# A minibinder against a helical face of a Hyphomicrobiales aldolase

A phenylalanine set among glutamates marked the binding site on the target, an aldolase from Hyphomicrobiales. A 79-residue minibinder was varied against this site. All structures and binding effects described here were predicted by computation, and none was measured in a laboratory.

Target sequence: MSTFDKREDTFEKTFVHEEELQFRAEARRNKLLGLWAAEKLGKSPEQARIYANDLVAAETAANASQIVLERVIKDFQAAGVDQSEHQVRRMMDELLATATAEIKAGK

Starting binder: SRPPTPEERRVLRSMRRIDRRLARDGERVAEEVQERLDGGEGDDPVVRSDLLLMVALAPQFRPFVMRRLRPRYRALRAR

Structure prediction before any mutation:
């Protein structure tokens, strides 16, 4: 491997690593939101894990956070859960901070 | 538009290498997890749900990265 190849390889690895951390943080945030929402919906721990996974797995778009938000609000409205859109958005912001901290800590 | 500079050509080649690597990695992970599902680990509903999430997310990392990488190249071209 030449000196040029090593420099390009280092950039590629560093950039991809930083993007992986962000990708994992966003996915974890959405999973944590799903667990929180499932609790509000009265689901068992097993059902809550499945709900959160299904919610996150259904989202593949660049604006997945907005799609996840809309699905949680729809489910809350159908079940009569007393949580506003503002409250769910605030929870999503808090959970992103939590998820980012966990990912940076190696969790 | 003007021909790319040598630096711009190196970045473009790097982007193409990243794109190909992430496509291969995503396919490999998805296949490995699908084999675990097919091999019986999916009998437990919670384990099945976790594995299905891994299959769904495996191909999404590549477009996530490329959406962020391409604009950096375009900004370099605009100089």

Binder helix 1 faced target E8, E12 and V16. Binder helix 2 lay across target E46 to A57, then passed F23, E19 and F15. Each mutant was compared with the baseline, the best design up to that point. Substitutions always refer to the binder.

## Along binder helix 2

Q60N shortened a glutamine that rested against target F23 and T60. The substitution was predicted to undermine the interaction. The asparagine kept both contacts and added a hydrogen bond to the backbone of target E59, so the contacts did not explain the loss.

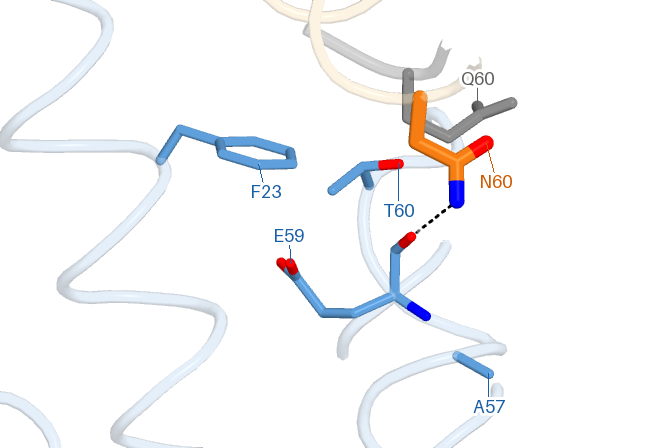
Q60N beside target F23, A57, E59 and T60, with the old side chain in gray, the new one in orange and target residues in blue. Here and below, any dashes link polar atoms that lie close in one sampled model; a bond that most other predictions lack is treated as absent in the text.

P45D replaced a proline at the start of helix 2 that only grazed target I50. Against the baseline, it was predicted to leave a far poorer binder. The mutant could not be placed reliably on the target. Added negative charge beside binder D44, already close to target E46, may have been repulsive, or the proline's rigidity may have mattered.

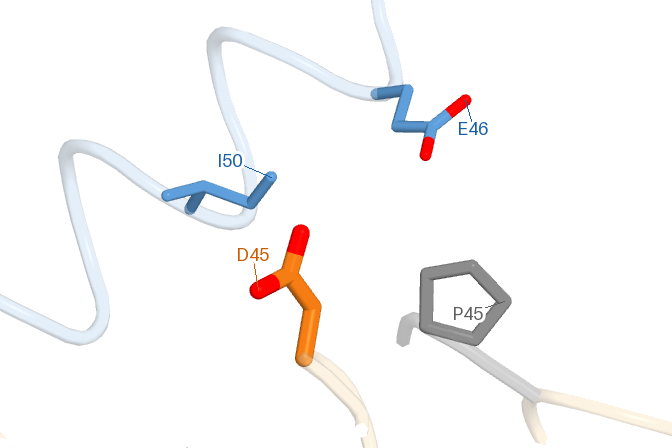
P45D with target E46 and I50.

P63A removed a proline within helix 2 that had no consistent contact with the target. With it in place, the binder appeared in the model to outbind the baseline, and this mutant became the new baseline. The alanine made no lasting contact either, but binder Q60 gained hydrogen bonds to the backbone of target V56 and A57, while binder L57 and V65 lost their packing. Alanine restores the backbone amide hydrogen that proline lacks, so a more regular helix may have seated its neighbors better.

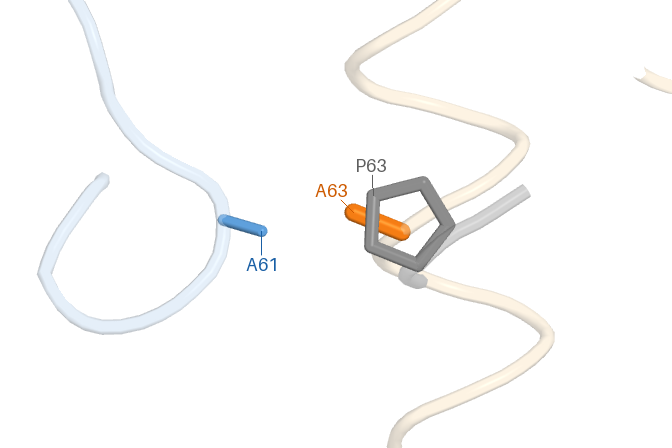
P63A with target A61.

I18A, S49E and F64R came together. Binder I18 had lain against target E12 and V16, S49 had touched I50 and hydrogen-bonded to N53, and F64 had covered E19, Q22, F23 and E26. Due to these substitutions, the modelled interaction was severely weakened. The alanine lost target V16, the glutamate only brushed N53, and the arginine kept F23 while forming salt bridges with E26 and E59. The new charge pairs probably could not repay the lost packing, although no single substitution could be blamed.

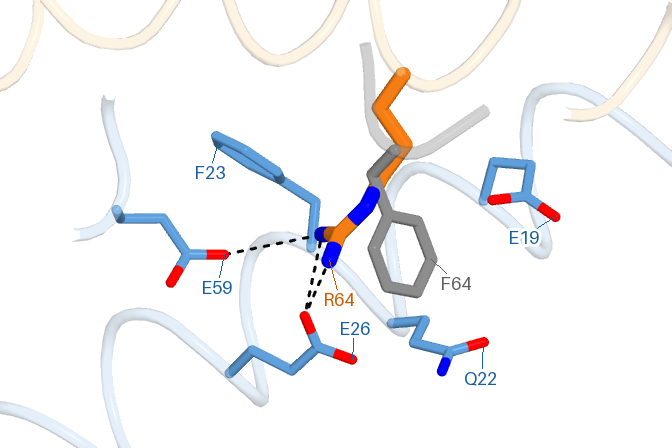
F64R with target E19, Q22, F23, E26 and E59.

R68H replaced an arginine that leaned on target E19 and formed a salt bridge with it. Predicted binding was about unchanged, and the baseline was kept. The histidine still lay against target E19 and hydrogen-bonded to it, and binder V65 regained contact with the same glutamate. A polar partner seemed sufficient here, even without a full positive charge.

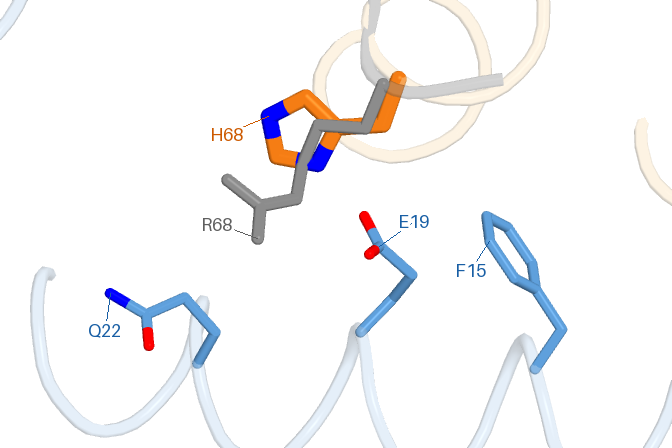
R68H with target F15, E19 and Q22.

The next mutant combined L53M, A63R and R68V. Binder L53 had nestled against target N53, V56 and A57, A63 had been free of the target, and R68 had paired with E19. In the prediction, this binder fell far below the baseline. The methionine lost target A57, the arginine reached A61, and the valine touched F15 and E19 without a polar bond. A looser fit at position 53 and the loss of a polar partner for target E19 were both plausible causes.

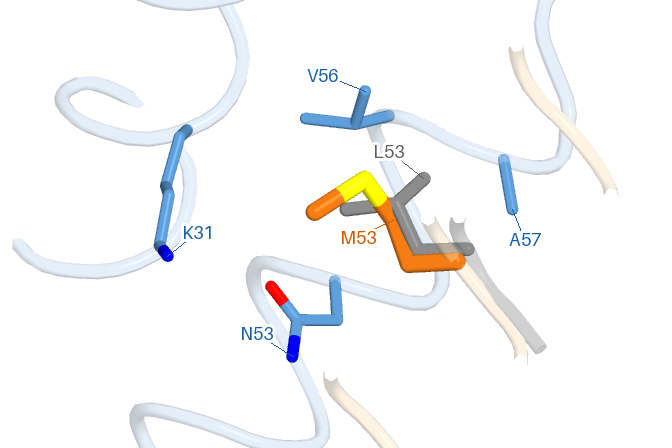
L53M with target K31, N53, V56 and A57.

R13Q, S49D and F64L altered a salt bridge to target E8, the serine beside target I50 and N53, and the ring spanning target E19 to E26. The interaction was computed to be greatly undermined. The glutamine made no regular contact, and the leucine retained only target F23. The aspartate paired with target R49, while binder D50 lost its bridge to that arginine. The leucine's reduced coverage suggested that position 64 needed a broad ring, although its effect was not isolated.

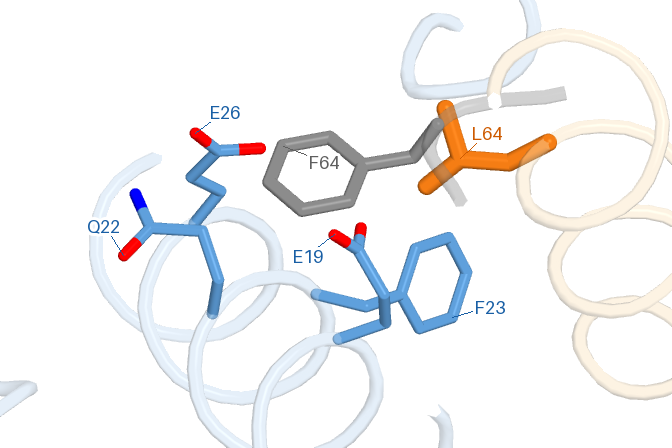
F64L with target E19, Q22, F23 and E26.

## Binder helix 1 and the central contacts

R13Y, S14V and D50Y replaced polar residues. Binder R13 had paired with target E8, S14 had touched F11 and hydrogen-bonded to E12, and D50 had bonded to R49 and N53. Against the baseline, the set was predicted to leave binding much the same, and it was not carried forward. Binder Y13 lay against target E8, V14 met E8 and F11, and Y50 only skimmed N53. Binder R17 also lost its bridge to target E8. Either these polar bonds contributed little or the new packing offset their loss.

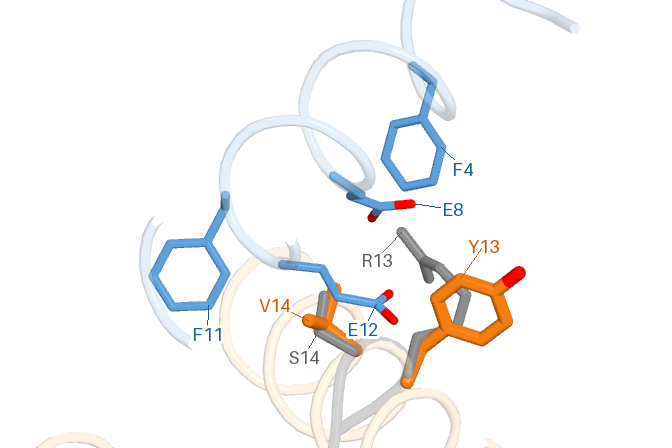
S14V and R13Y with target F4, E8, F11 and E12.

R10K, S14Y and L53N changed the arginine against target F4, the serine at target F11 and E12, and the leucine over target N53, V56 and A57. With these in place, the binder was expected to underperform the baseline. The lysine kept target F4, and the tyrosine kept F11 and E12 but lost the hydrogen bond. The asparagine bonded to the backbone of target N53 and no longer reached V56 or A57. Placing a polar amide at this small hydrophobic patch probably contributed.

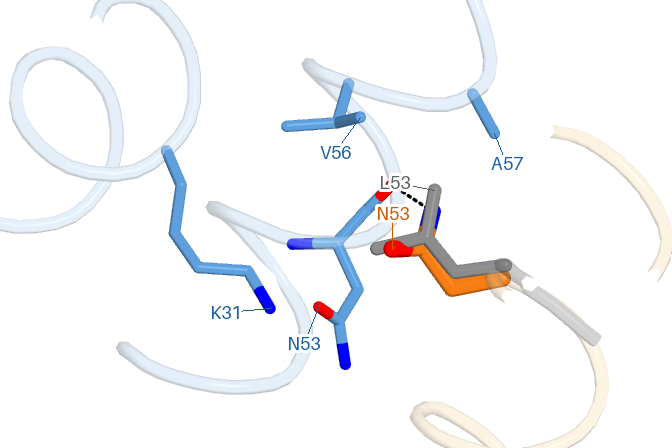
L53N with target K31, N53, V56 and A57.

S49Y, Q60L and F64Q all lay on helix 2. Binder S49 had met target I50 and N53, Q60 had touched F23 and E59 while bonding to the backbone of V56 and A57, and F64 had spanned E19 to E26. Due to this combination, predicted binding dropped sharply. The tyrosine touched target N53 and hydrogen-bonded to D54, the leucine touched only T60, and the glutamine made glancing contact with E19 and F23. Much of the cover over target F23 was gone, a likely cost alongside the lost backbone bonds.

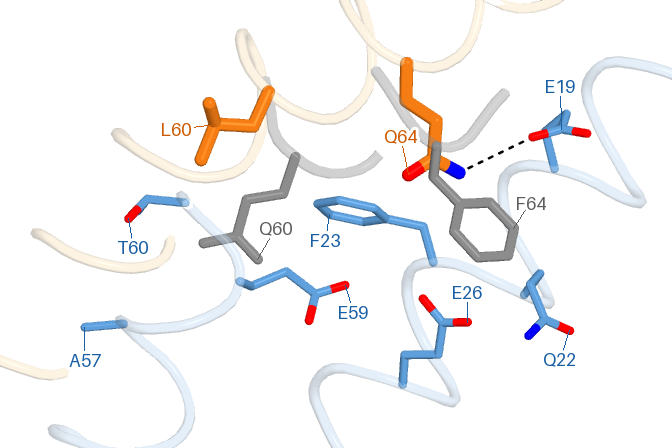
Q60L and F64Q with target E19, Q22, F23, E26, A57, E59 and T60.

R17M, S49V and L53A replaced the arginine bridging target E8 and E12, the serine bonded to target N53, and the leucine on target N53, V56 and A57. The result was predicted to be a much poorer binder than the baseline. The methionine only rested on target E12, the valine on I50 and the alanine on N53. Each substitution gave up polar bonds or hydrophobic cover, and the losses may have added up.

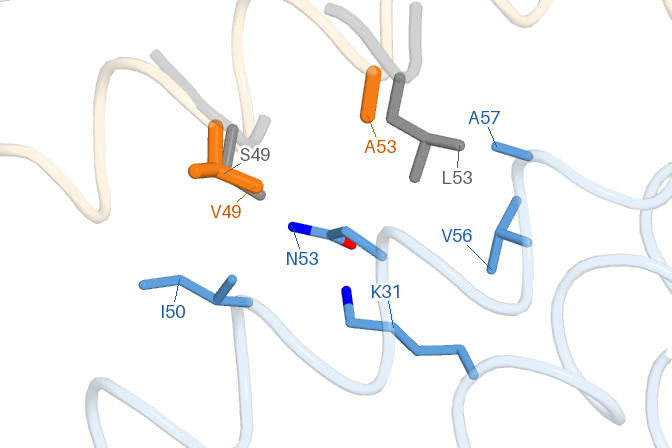
S49V and L53A with target K31, I50, N53, V56 and A57.

I18A, V46E and Q60R changed the isoleucine on target E12 and V16, the valine on target E46 and R49, and the glutamine between target F23 and the backbone of V56 and A57. The modelled binder lagged far behind the baseline. The new glutamate formed a salt bridge with target R49, and the arginine formed one with E59. However, the alanine again lost target V16, and binder S14 again left target E12. Poorer seating of helix 1, or repulsion between binder E46 and target E46, may have outweighed the new bridges.

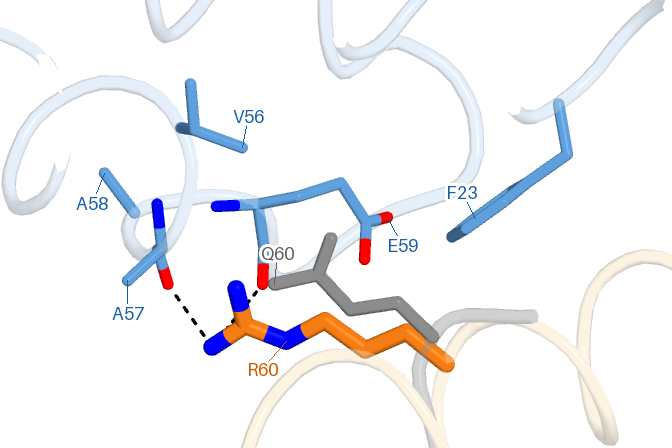
Q60R with target F23, V56, A57, A58 and E59.

## Around the target's aromatic residues

R67Y replaced an arginine lying against target A61. The predicted interaction was essentially undisturbed, and the baseline stood. The tyrosine settled against target A62 instead, suggesting that this loop-facing position could accept quite different large side chains.

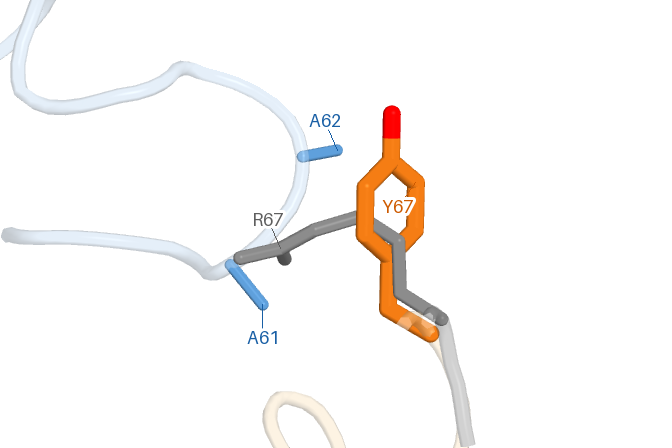
R67Y with target A61 and A62.

R17K, D50N and F64Y were conservative changes to the arginine bridging target E8 and E12, the aspartate bonded to target R49 and N53, and the ring over target E19 to E26. The mutant was predicted to bind about as well as the baseline and was not retained. The lysine paired with target D9 and E12, and the asparagine kept only the bond to N53. The tyrosine preserved all of the ring's contacts, reached target A61 and hydrogen-bonded to E26. Keeping a positive charge at 17 and an aromatic ring at 64 probably preserved the fit.

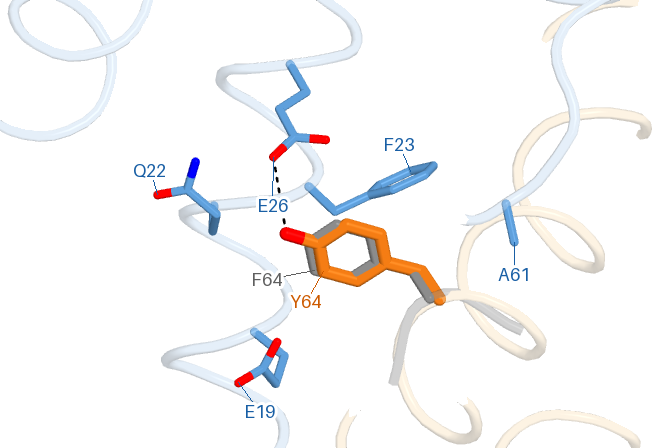
F64Y with target E19, Q22, F23, E26 and A61.

V11F, Q60N and R68H were made together. Binder V11 had no stable target contact, Q60 sat against target F23 and the backbone of V56 and A57, and R68 paired with target E19. With these in place, the binder was predicted to outbind the baseline, and all three were carried forward. Binder F11 met target F11, N60 kept F23 and bonded to the backbone of A57 and E59, and H68 hydrogen-bonded to E19. The new aromatic contact was a plausible source of the gain, since R68H alone had been neutral and Q60N alone unfavorable. However, V11F was never tested alone, and the single Q60N mutant still had proline at 63.

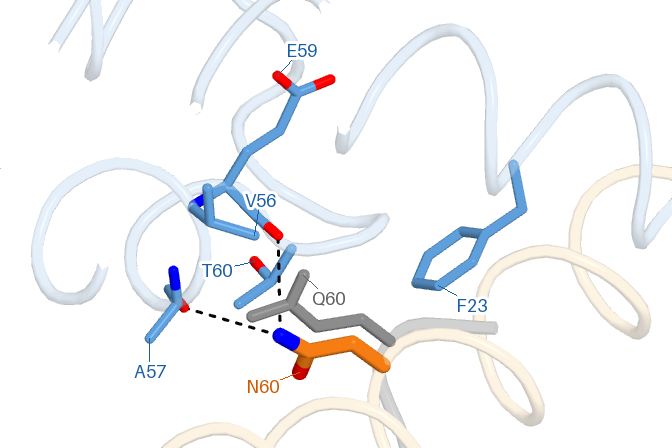
Q60N with target F23, V56, A57, E59 and T60.

F61N replaced a ring seated against target V16, E19, E20 and F23. Due to this substitution, the computed interaction was weakened. The asparagine hydrogen-bonded to target E20 and still touched F23, but lost V16 and E19. The hydrogen bond apparently did not compensate for the smaller buried surface.

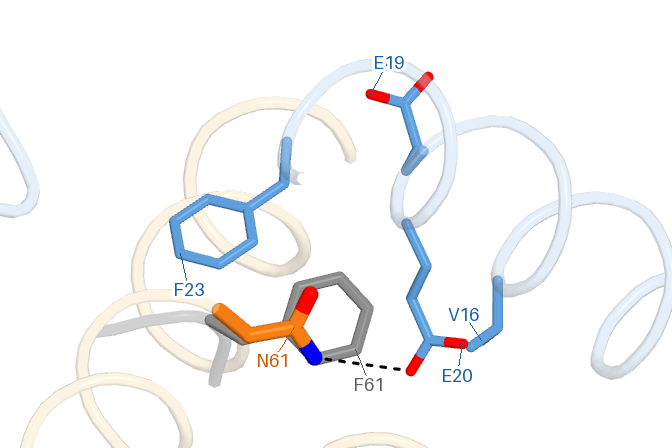
F61N with target V16, E19, E20 and F23.

## The whole interface

The best design carried V11F, Q60N, P63A and R68H. It was predicted to bind far better than the starting design, and its interface was modelled with confidence.

Final binder: SRPPTPEERRFLRSMRRIDRRLARDGERVAEEVQERLDGGEGDDPVVRSDLLLMVALAPNFRAFVMRHLRPRYRALRAR

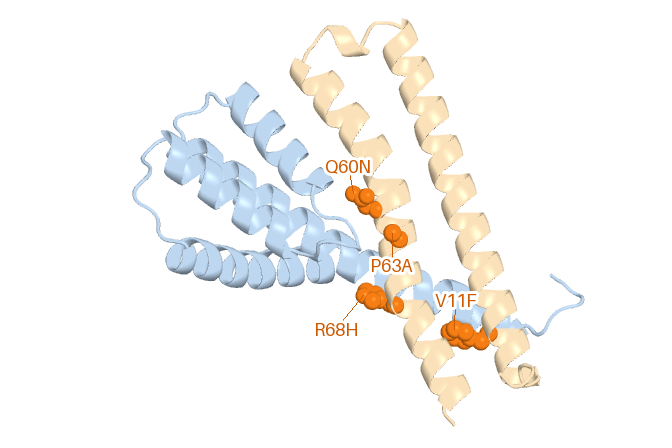
The final complex, with the target in pale blue, the binder in pale orange and side chains that differ from the start as orange spheres.

The predictions favored aromatic cover around target F23, with phenylalanine at binder position 61 and phenylalanine or tyrosine at 64. They also favored an amide at 60 that bonded to the target backbone, alanine over proline at 63, and possibly an aromatic residue at 11 facing target F11. Leucine at 53 over target V56 and A57, isoleucine at 18 against target V16, and a small hydrogen-bonding serine at 49 appeared worth keeping, although that evidence came only from combined substitutions.

The target's glutamates appeared to suit a positive side chain at binder position 17 and arginine or histidine at 68. Positions 13, 14, 50 and 67 tolerated some variation. The predictions argued against aspartate in place of binder P45, and against giving up close nonpolar packing for extra salt bridges or hydrogen bonds.